The site on this OsmC family peroxiredoxin poses a problem of mixed chemistry: its helices and neighbouring loops set hydrophobic and aromatic side chains among lysines, arginines and a few acids. The binder, a nanobody (VHH), meets this surface with its three CDR loops. Structures and outcomes alike come from computational prediction of the interface, with no assay behind them.

Target sequence: MDDEQGNSGAKPIELALLALGGCTGFDVITILRKMRQPVVGYDIELHAQQRSEPPRVFTHVTIKHKLSGRIKPEALEKAIHLSETRYCSVSAMIAKTAKIETTFEIIPETEAAGE

Starting nanobody: QVQLVESGGGLVQAGGSLRLSCAASGNSGIVLPAGWYRQTPGSQRELVATIEVDGTDFAGNTNYVDSVKGRFTISGDNAKNTVYLQMSSLKPEDTAVYYCNLEVFDFSDFGDYNYWGQGTQVTVSS

Numbering is sequential along each chain and follows no antibody scheme. Each variant is built on the current lead and compared with it, beginning with the starting nanobody.

The first variant combines Pro33→Glu in CDR1, Gly55→Lys in CDR2 and Asp112→Ser in CDR3. The proline grazes target Arg36, the glycine shares a backbone hydrogen bond with target Met35, and the aspartate forms a salt bridge with target Lys34. The variant scores far below the start. It has no reliable predicted placement, so its contacts are unknown. Removing an acid and adding a lysine near a basic surface could both hurt, but the effects cannot be separated.

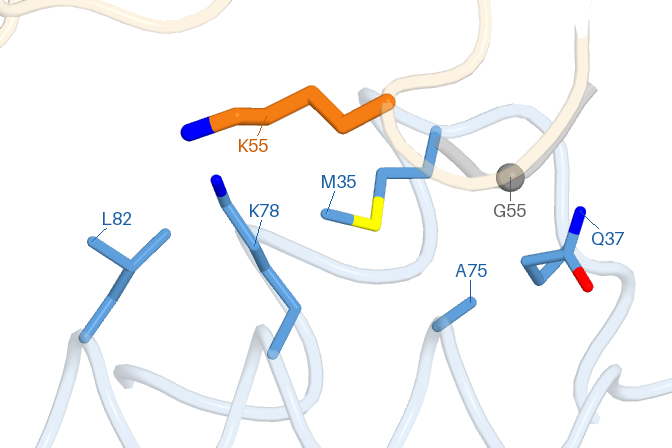
Gly55→Lys is laid onto the earlier pose near target Met35, Gln37 and Lys78, with the old side chain gray, the new one orange and target residues blue. Only one of the repeated predictions is pictured each time, with dashes for its possible hydrogen bonds; the discussion ignores those that don't recur across predictions.

Phe107→Leu changes a CDR3 residue that lies against target Asp27, Ile31, Leu82, Ser83 and Arg86. The modelled interface improves, and this becomes the current lead. Leucine sits against target Asp27, Thr30, Ile31 and Tyr87, and its backbone hydrogen-bonds to that tyrosine. Binder Asp106 gains a salt bridge to target Arg86 and a hydrogen bond to target Tyr87, which binder Ser108 now touches too. The smaller side chain probably lets this stretch of loop settle more closely.

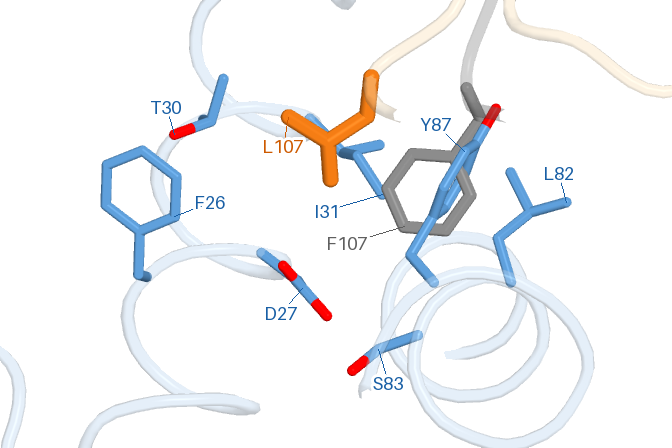
Phe107→Leu is shown among target Asp27, Thr30, Ile31, Leu82 and Tyr87.

Next come Ser28→Asp, Thr56→Ile and Phe105→Trp, one in each CDR. The serine hydrogen-bonds to target Arg86, the threonine rests on target Lys78, and the phenylalanine contacts target Thr30 and Lys34. The predicted effect is positive, and all three are carried forward. The aspartate makes a salt bridge with Arg86, while the isoleucine adds target Glu74 and the tryptophan adds target Ile31 to the earlier contacts. Charge pairing and broader nonpolar coverage are plausible reasons, though no single mutation can take the credit.

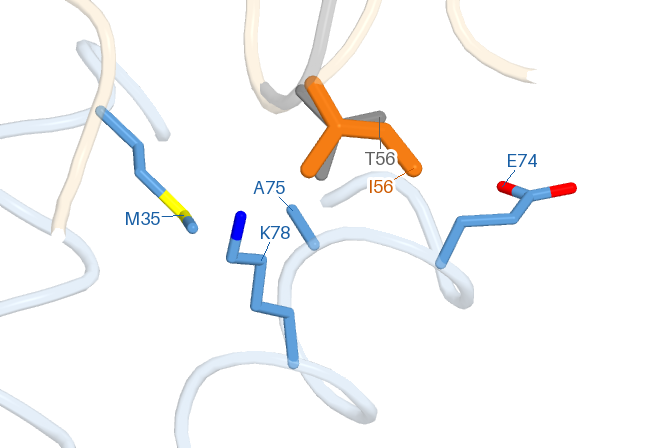
Thr56→Ile is shown beside target Met35, Glu74, Ala75 and Lys78.

Another variant joins Glu52→Ile in CDR2 to two reversions, Asp28→Ser and Leu107→Phe. In the current lead, Glu52 and Asp28 form salt bridges with target Arg36 and Arg86 respectively, and Leu107 lies against target Asp27, Thr30, Ile31 and Tyr87. The modelled interface deteriorates sharply. No dependable complex emerges to inspect, but removing the acidic partners of both arginines is a likely contributor.

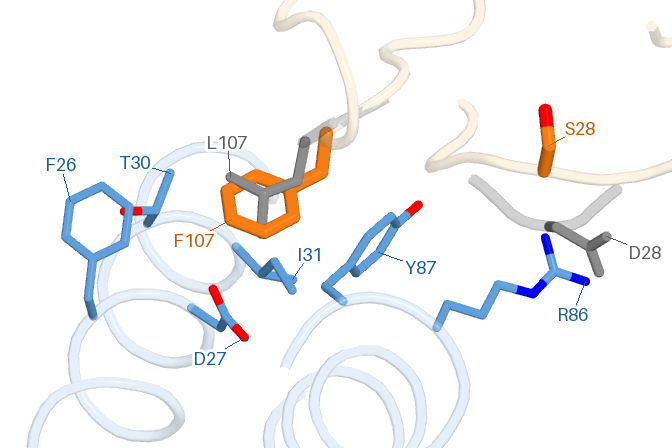
Leu107→Phe and Asp28→Ser appear with target Asp27, Thr30, Ile31, Arg86 and Tyr87.

Leu107→Phe is then made alone, again replacing the leucine beside target Ile31 and Tyr87. This variant scores below the current lead. The ring keeps the same neighbours and also reaches target Phe26, but the backbone hydrogen bond to Tyr87 disappears. Binder Asp106 loses its bonds to target Arg86 and Tyr87, and binder Ile30 leaves target Leu82. The larger side chain seems to gain contact at its neighbours' expense. The drop is smaller than in the preceding variant, suggesting that one or both acid replacements also mattered there.

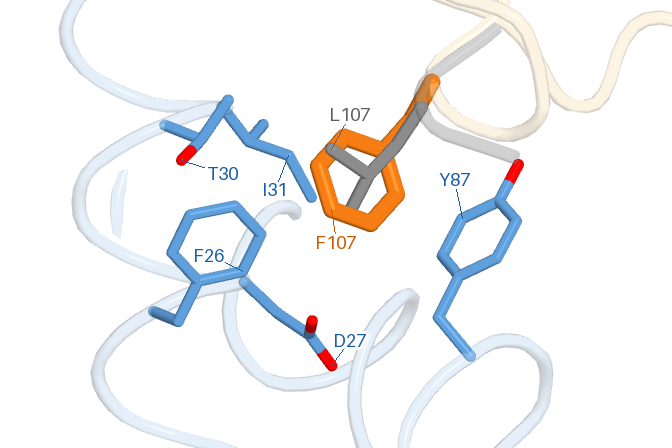
Leu107→Phe is shown against target Phe26, Asp27, Thr30, Ile31 and Tyr87.

Leu32→Pro, Val53→Ala and Leu107→Ile are tried together. Binder Leu32, in CDR1, leans on target Lys34, Val53 in CDR2 has no persistent partner, and Leu107 occupies its place by target Tyr87. The predicted effect is strongly negative. The proline loses steady contact, the alanine only brushes target Arg36, and the isoleucine keeps leucine's neighbours without the backbone hydrogen bond. Despite some new contacts elsewhere, binder Ile30 comes away from target Ile31 and Met35, so proline's restricted backbone may be distorting CDR1.

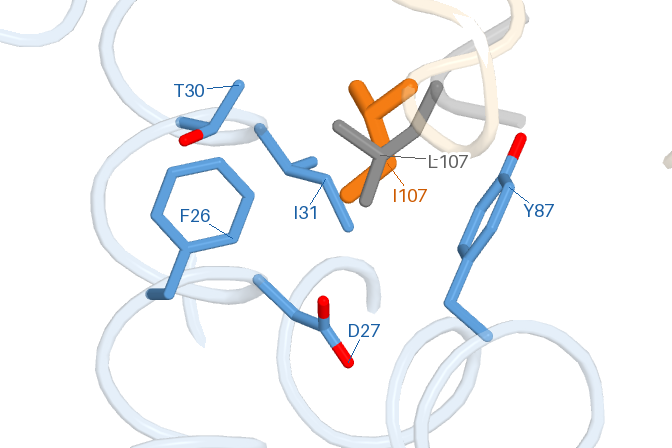
Leu107→Ile is drawn with target Phe26, Asp27, Thr30, Ile31 and Tyr87.

Asp28→Tyr and Trp105→Glu replace the acid paired with target Arg86 and the ring covering target Thr30, Ile31 and Lys34. The pair scores far below the current lead. Tyrosine makes only glancing contact with Arg86, and glutamate forms a salt bridge with Lys34 but leaves Thr30 and Ile31. The new charge pair apparently cannot repay the combined loss of the old one and of the ring's broad surface.

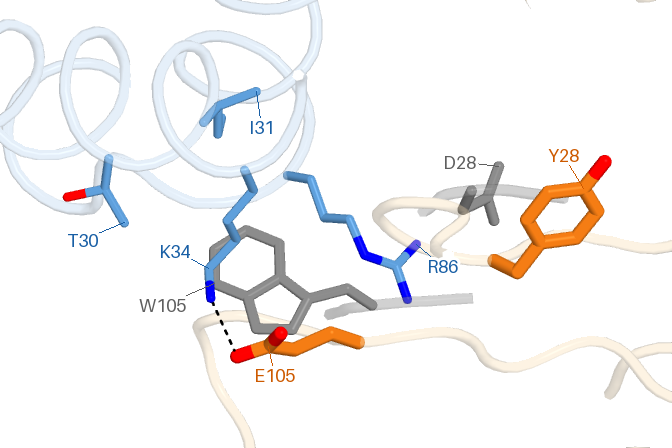
Trp105→Glu and Asp28→Tyr are shown with target Thr30, Ile31, Lys34 and Arg86.

Asn114→Asp alters a CDR3 residue with no lasting target contact. The modelled interface is essentially unchanged, and the current lead stays. The aspartate finds no partner either, which suggests that negative charge does little unless it is placed near a basic residue.

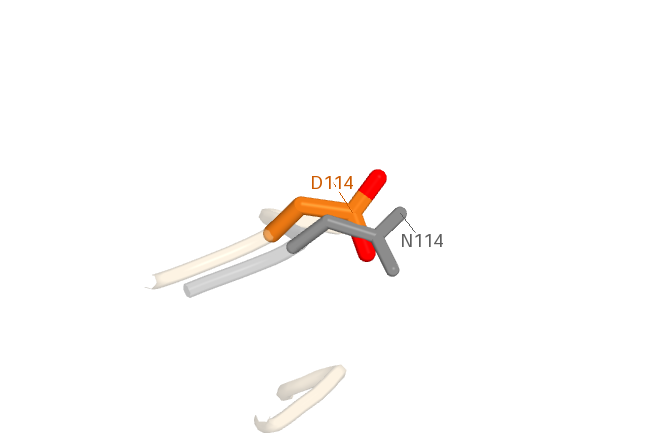
Asn114→Asp is shown with no target residue close enough to draw.

Leu32→Ile and Ser108→Arg change residues that touch target Lys34 and Tyr87 respectively. Here the predicted effect is negative. Both new side chains keep the same partners, so the contacts do not explain the result.

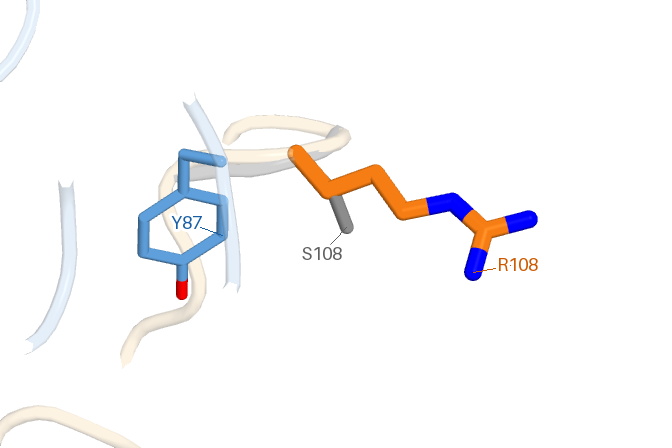
Ser108→Arg is shown next to target Tyr87.

The next combination is Glu52→Trp, Gly55→Asp and Leu107→Tyr. The old residues supply, in order, the salt bridge to target Arg36, the backbone bond to target Met35, and the fit against target Ile31 and Tyr87. The variant falls far below the current lead, and the prediction cannot place it with any certainty. Crowding by larger side chains and the missing charge pair are both possible causes.

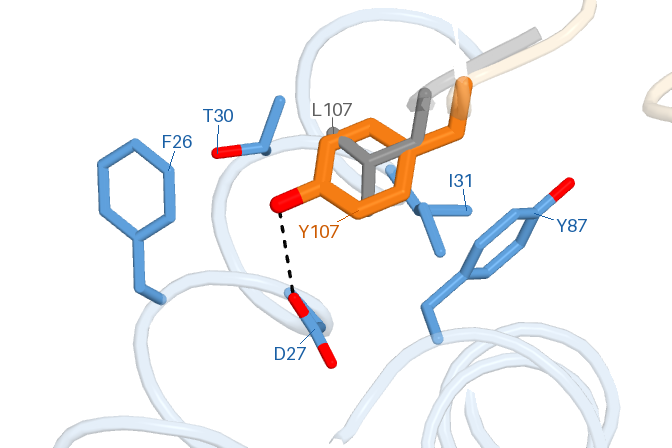
Leu107→Tyr appears with target Phe26, Asp27, Thr30, Ile31 and Tyr87.

Gly55→Asp alone adds a side chain where the binder's backbone bonds to that of target Met35. The modelled interface deteriorates. The aspartate gains a salt bridge with target Lys72, but the Met35 bond is lost. Binder Glu52 also loses its salt bridge to target Arg36, and binder Asp54 its hydrogen bonds to target Gln37 and Lys72. Glycine probably allows a close approach or a backbone turn on which these CDR2 contacts depend.

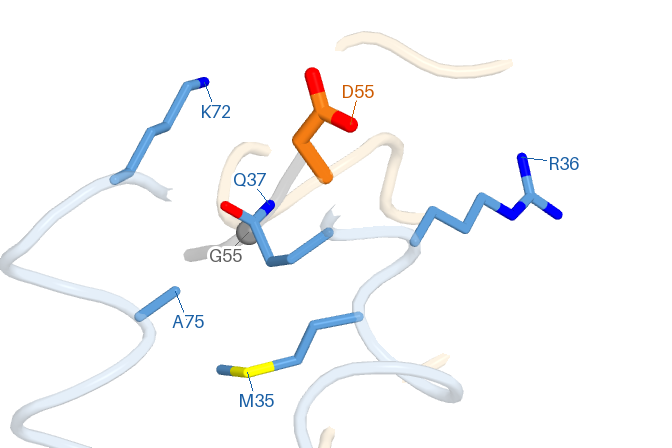
Gly55→Asp is shown near target Met35, Arg36, Gln37 and Lys72.

Pro33→Gly in CDR1 and Val104→Leu in CDR3 change two residues that hold no steady contact with the target in the current lead. The variant scores far above it and takes its place. Neither new residue engages the target steadily, but the backbones of binder Leu32 and Val53 now hydrogen-bond to target Arg36, and binder Glu52 lies against that arginine. Some contacts go, including the salt bridge from binder Asp106 to target Arg86. The benefit is probably indirect, with the loops reshaping around Arg36, and either mutation or both could be responsible.

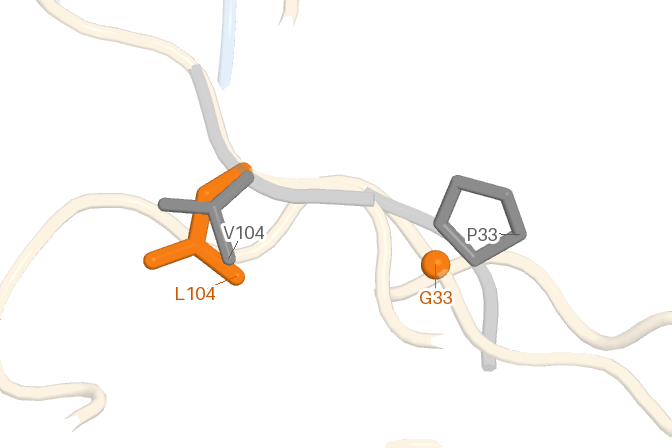
Pro33→Gly and Val104→Leu are shown with no target residue near enough to draw.

Ile30→Gly and Ile56→His replace a CDR1 side chain resting on target Ile31 and Leu82 and a CDR2 side chain lying along target Glu74 and Lys78. A large negative effect is predicted. Glycine keeps no steady contact, and histidine retains only Lys78. The backbone bond from binder Gly29 to target Lys78 also goes, as do some CDR3 contacts. Loss of buried nonpolar surface is the likely cause, with each mutation's share unknown.

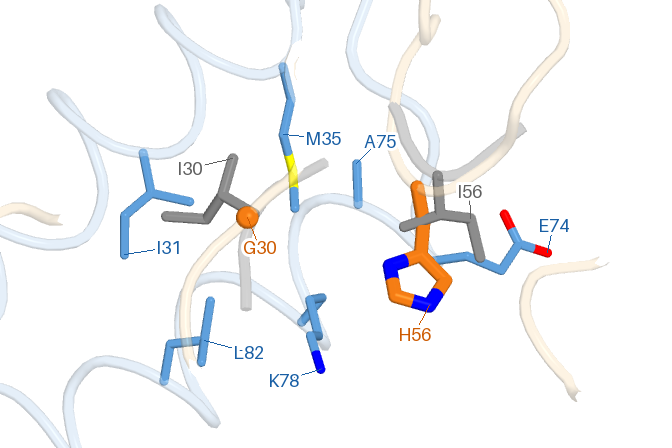
Ile56→His and Ile30→Gly are drawn with target Ile31, Met35, Glu74, Lys78 and Leu82.

Asp54→Tyr is paired with Phe110→Ala. The CDR2 aspartate hydrogen-bonds to target Gln37 and holds target Lys72 through a salt bridge and a backbone bond, while the CDR3 phenylalanine touches target Phe26. The result scores below the current lead. Tyrosine lies against target Arg36 and Lys72 without those polar bonds, alanine loses Phe26, and binder Asp57 ends up near the like charge of target Glu74. Any of these could contribute.

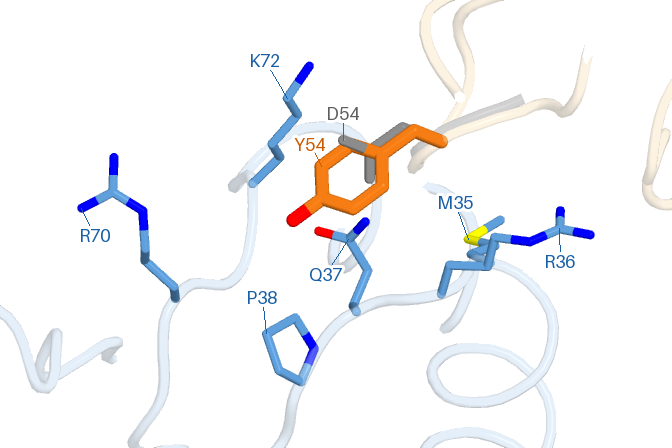
Asp54→Tyr is shown among target Arg36, Gln37, Arg70 and Lys72.

Trp105→Tyr, Asp106→Gly and Leu107→Ile change consecutive CDR3 residues. The tryptophan covers target Thr30, Ile31 and Lys34, the aspartate hydrogen-bonds to target Tyr87, and the leucine nestles against target Asp27, Thr30, Ile31 and Tyr87. The modelled interface deteriorates greatly. Tyrosine no longer reaches Thr30. Glycine and isoleucine make backbone bonds to target Arg86, and glycine to Tyr87 as well, but leucine's side-chain contacts vanish. Binder Phe110 moves from target Phe26 to Asp27 and Ile31, suggesting that the loop has shifted into a less favorable arrangement.

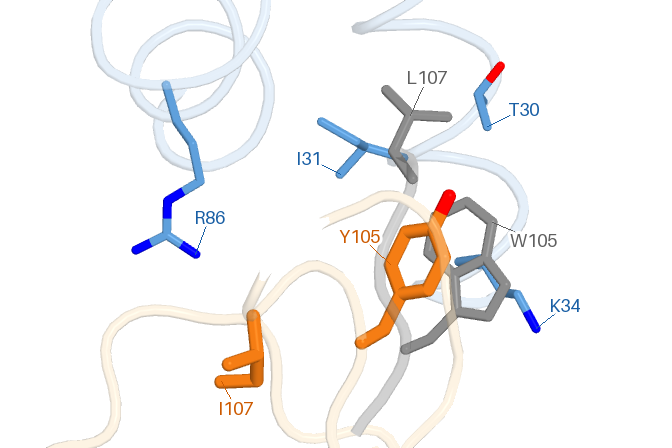
Leu107→Ile and Trp105→Tyr are shown with target Thr30, Ile31, Lys34 and Arg86, the old binder laid onto the new pose.

Gly55→Val, Ile56→Leu and Ser108→Val change the glycine bonded to target Met35, the isoleucine along target Glu74 and Lys78, and the serine beside target Tyr87. This variant scores far below the current lead. Binder Val55 touches target Lys72 and Ala75, Leu56 adds target Met35, and Val108 keeps target Tyr87. However, the backbone bonds from binder positions 55, 29 and 32 to target Met35, Lys78 and Arg36 are lost. As with aspartate, a side chain at position 55 may disturb the close fit, although this variant does not isolate it.

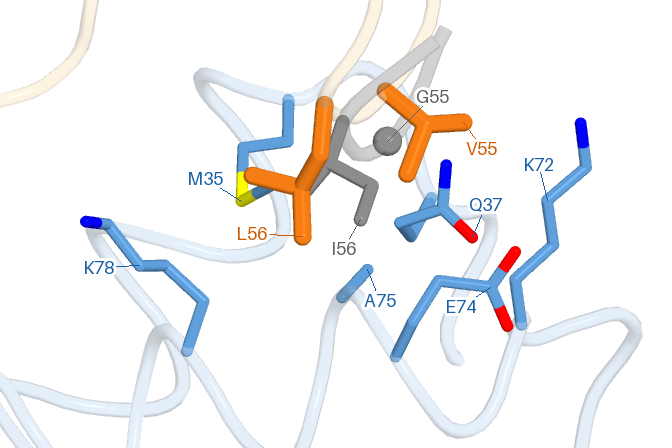
Ile56→Leu and Gly55→Val appear beside target Met35, Lys72, Glu74, Ala75 and Lys78.

The best design overall carries Ser28→Asp, Pro33→Gly, Thr56→Ile, Val104→Leu, Phe105→Trp and Phe107→Leu. It scores far above the starting nanobody, and its interface is predicted with confidence.

Final sequence: QVQLVESGGGLVQAGGSLRLSCAASGNDGIVLGAGWYRQTPGSQRELVATIEVDGIDFAGNTNYVDSVKGRFTISGDNAKNTVYLQMSSLKPEDTAVYYCNLELWDLSDFGDYNYWGQGTQVTVSS

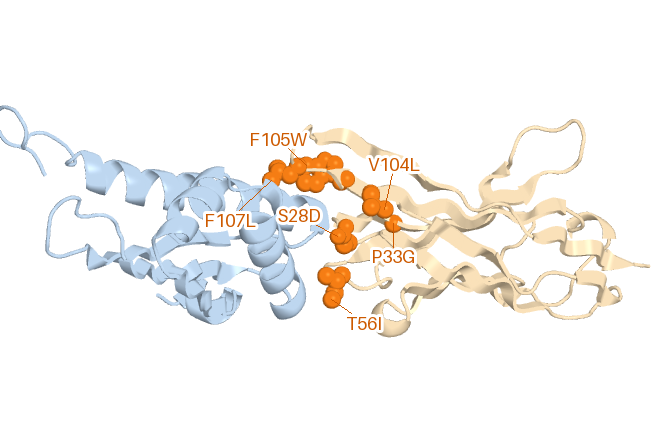
The whole final complex is shown with the target pale blue, the binder pale orange and the side chains that differ from the start as orange spheres.

Against this target, the predictions favor nonpolar side chains on the helices and acids placed at the surrounding basic residues. Binder Ile30, Trp105 and Leu107 gather around target Ile31, while binder Ile56 lies along target Glu74 and Lys78 and binder Phe110 meets target Phe26. The clearest side-chain preference is leucine over phenylalanine at binder position 107. Among the binder's acids, Asp28 pairs with target Arg86, Glu52 with target Arg36, and Asp54 and Asp57 with target Lys72.

The predictions also favor loops that bring their backbones within hydrogen-bonding reach: glycine at binder position 55 for target Met35, and binder Gly33 together with Leu104, which accompany new backbone bonds to target Arg36. They disfavor a side chain at binder position 55, even one that gains a salt bridge, and an aromatic ring at 107. Variants that remove the paired acids or cut back the nonpolar contacts also fare poorly, though that evidence comes from combined mutations and is less certain for any one position.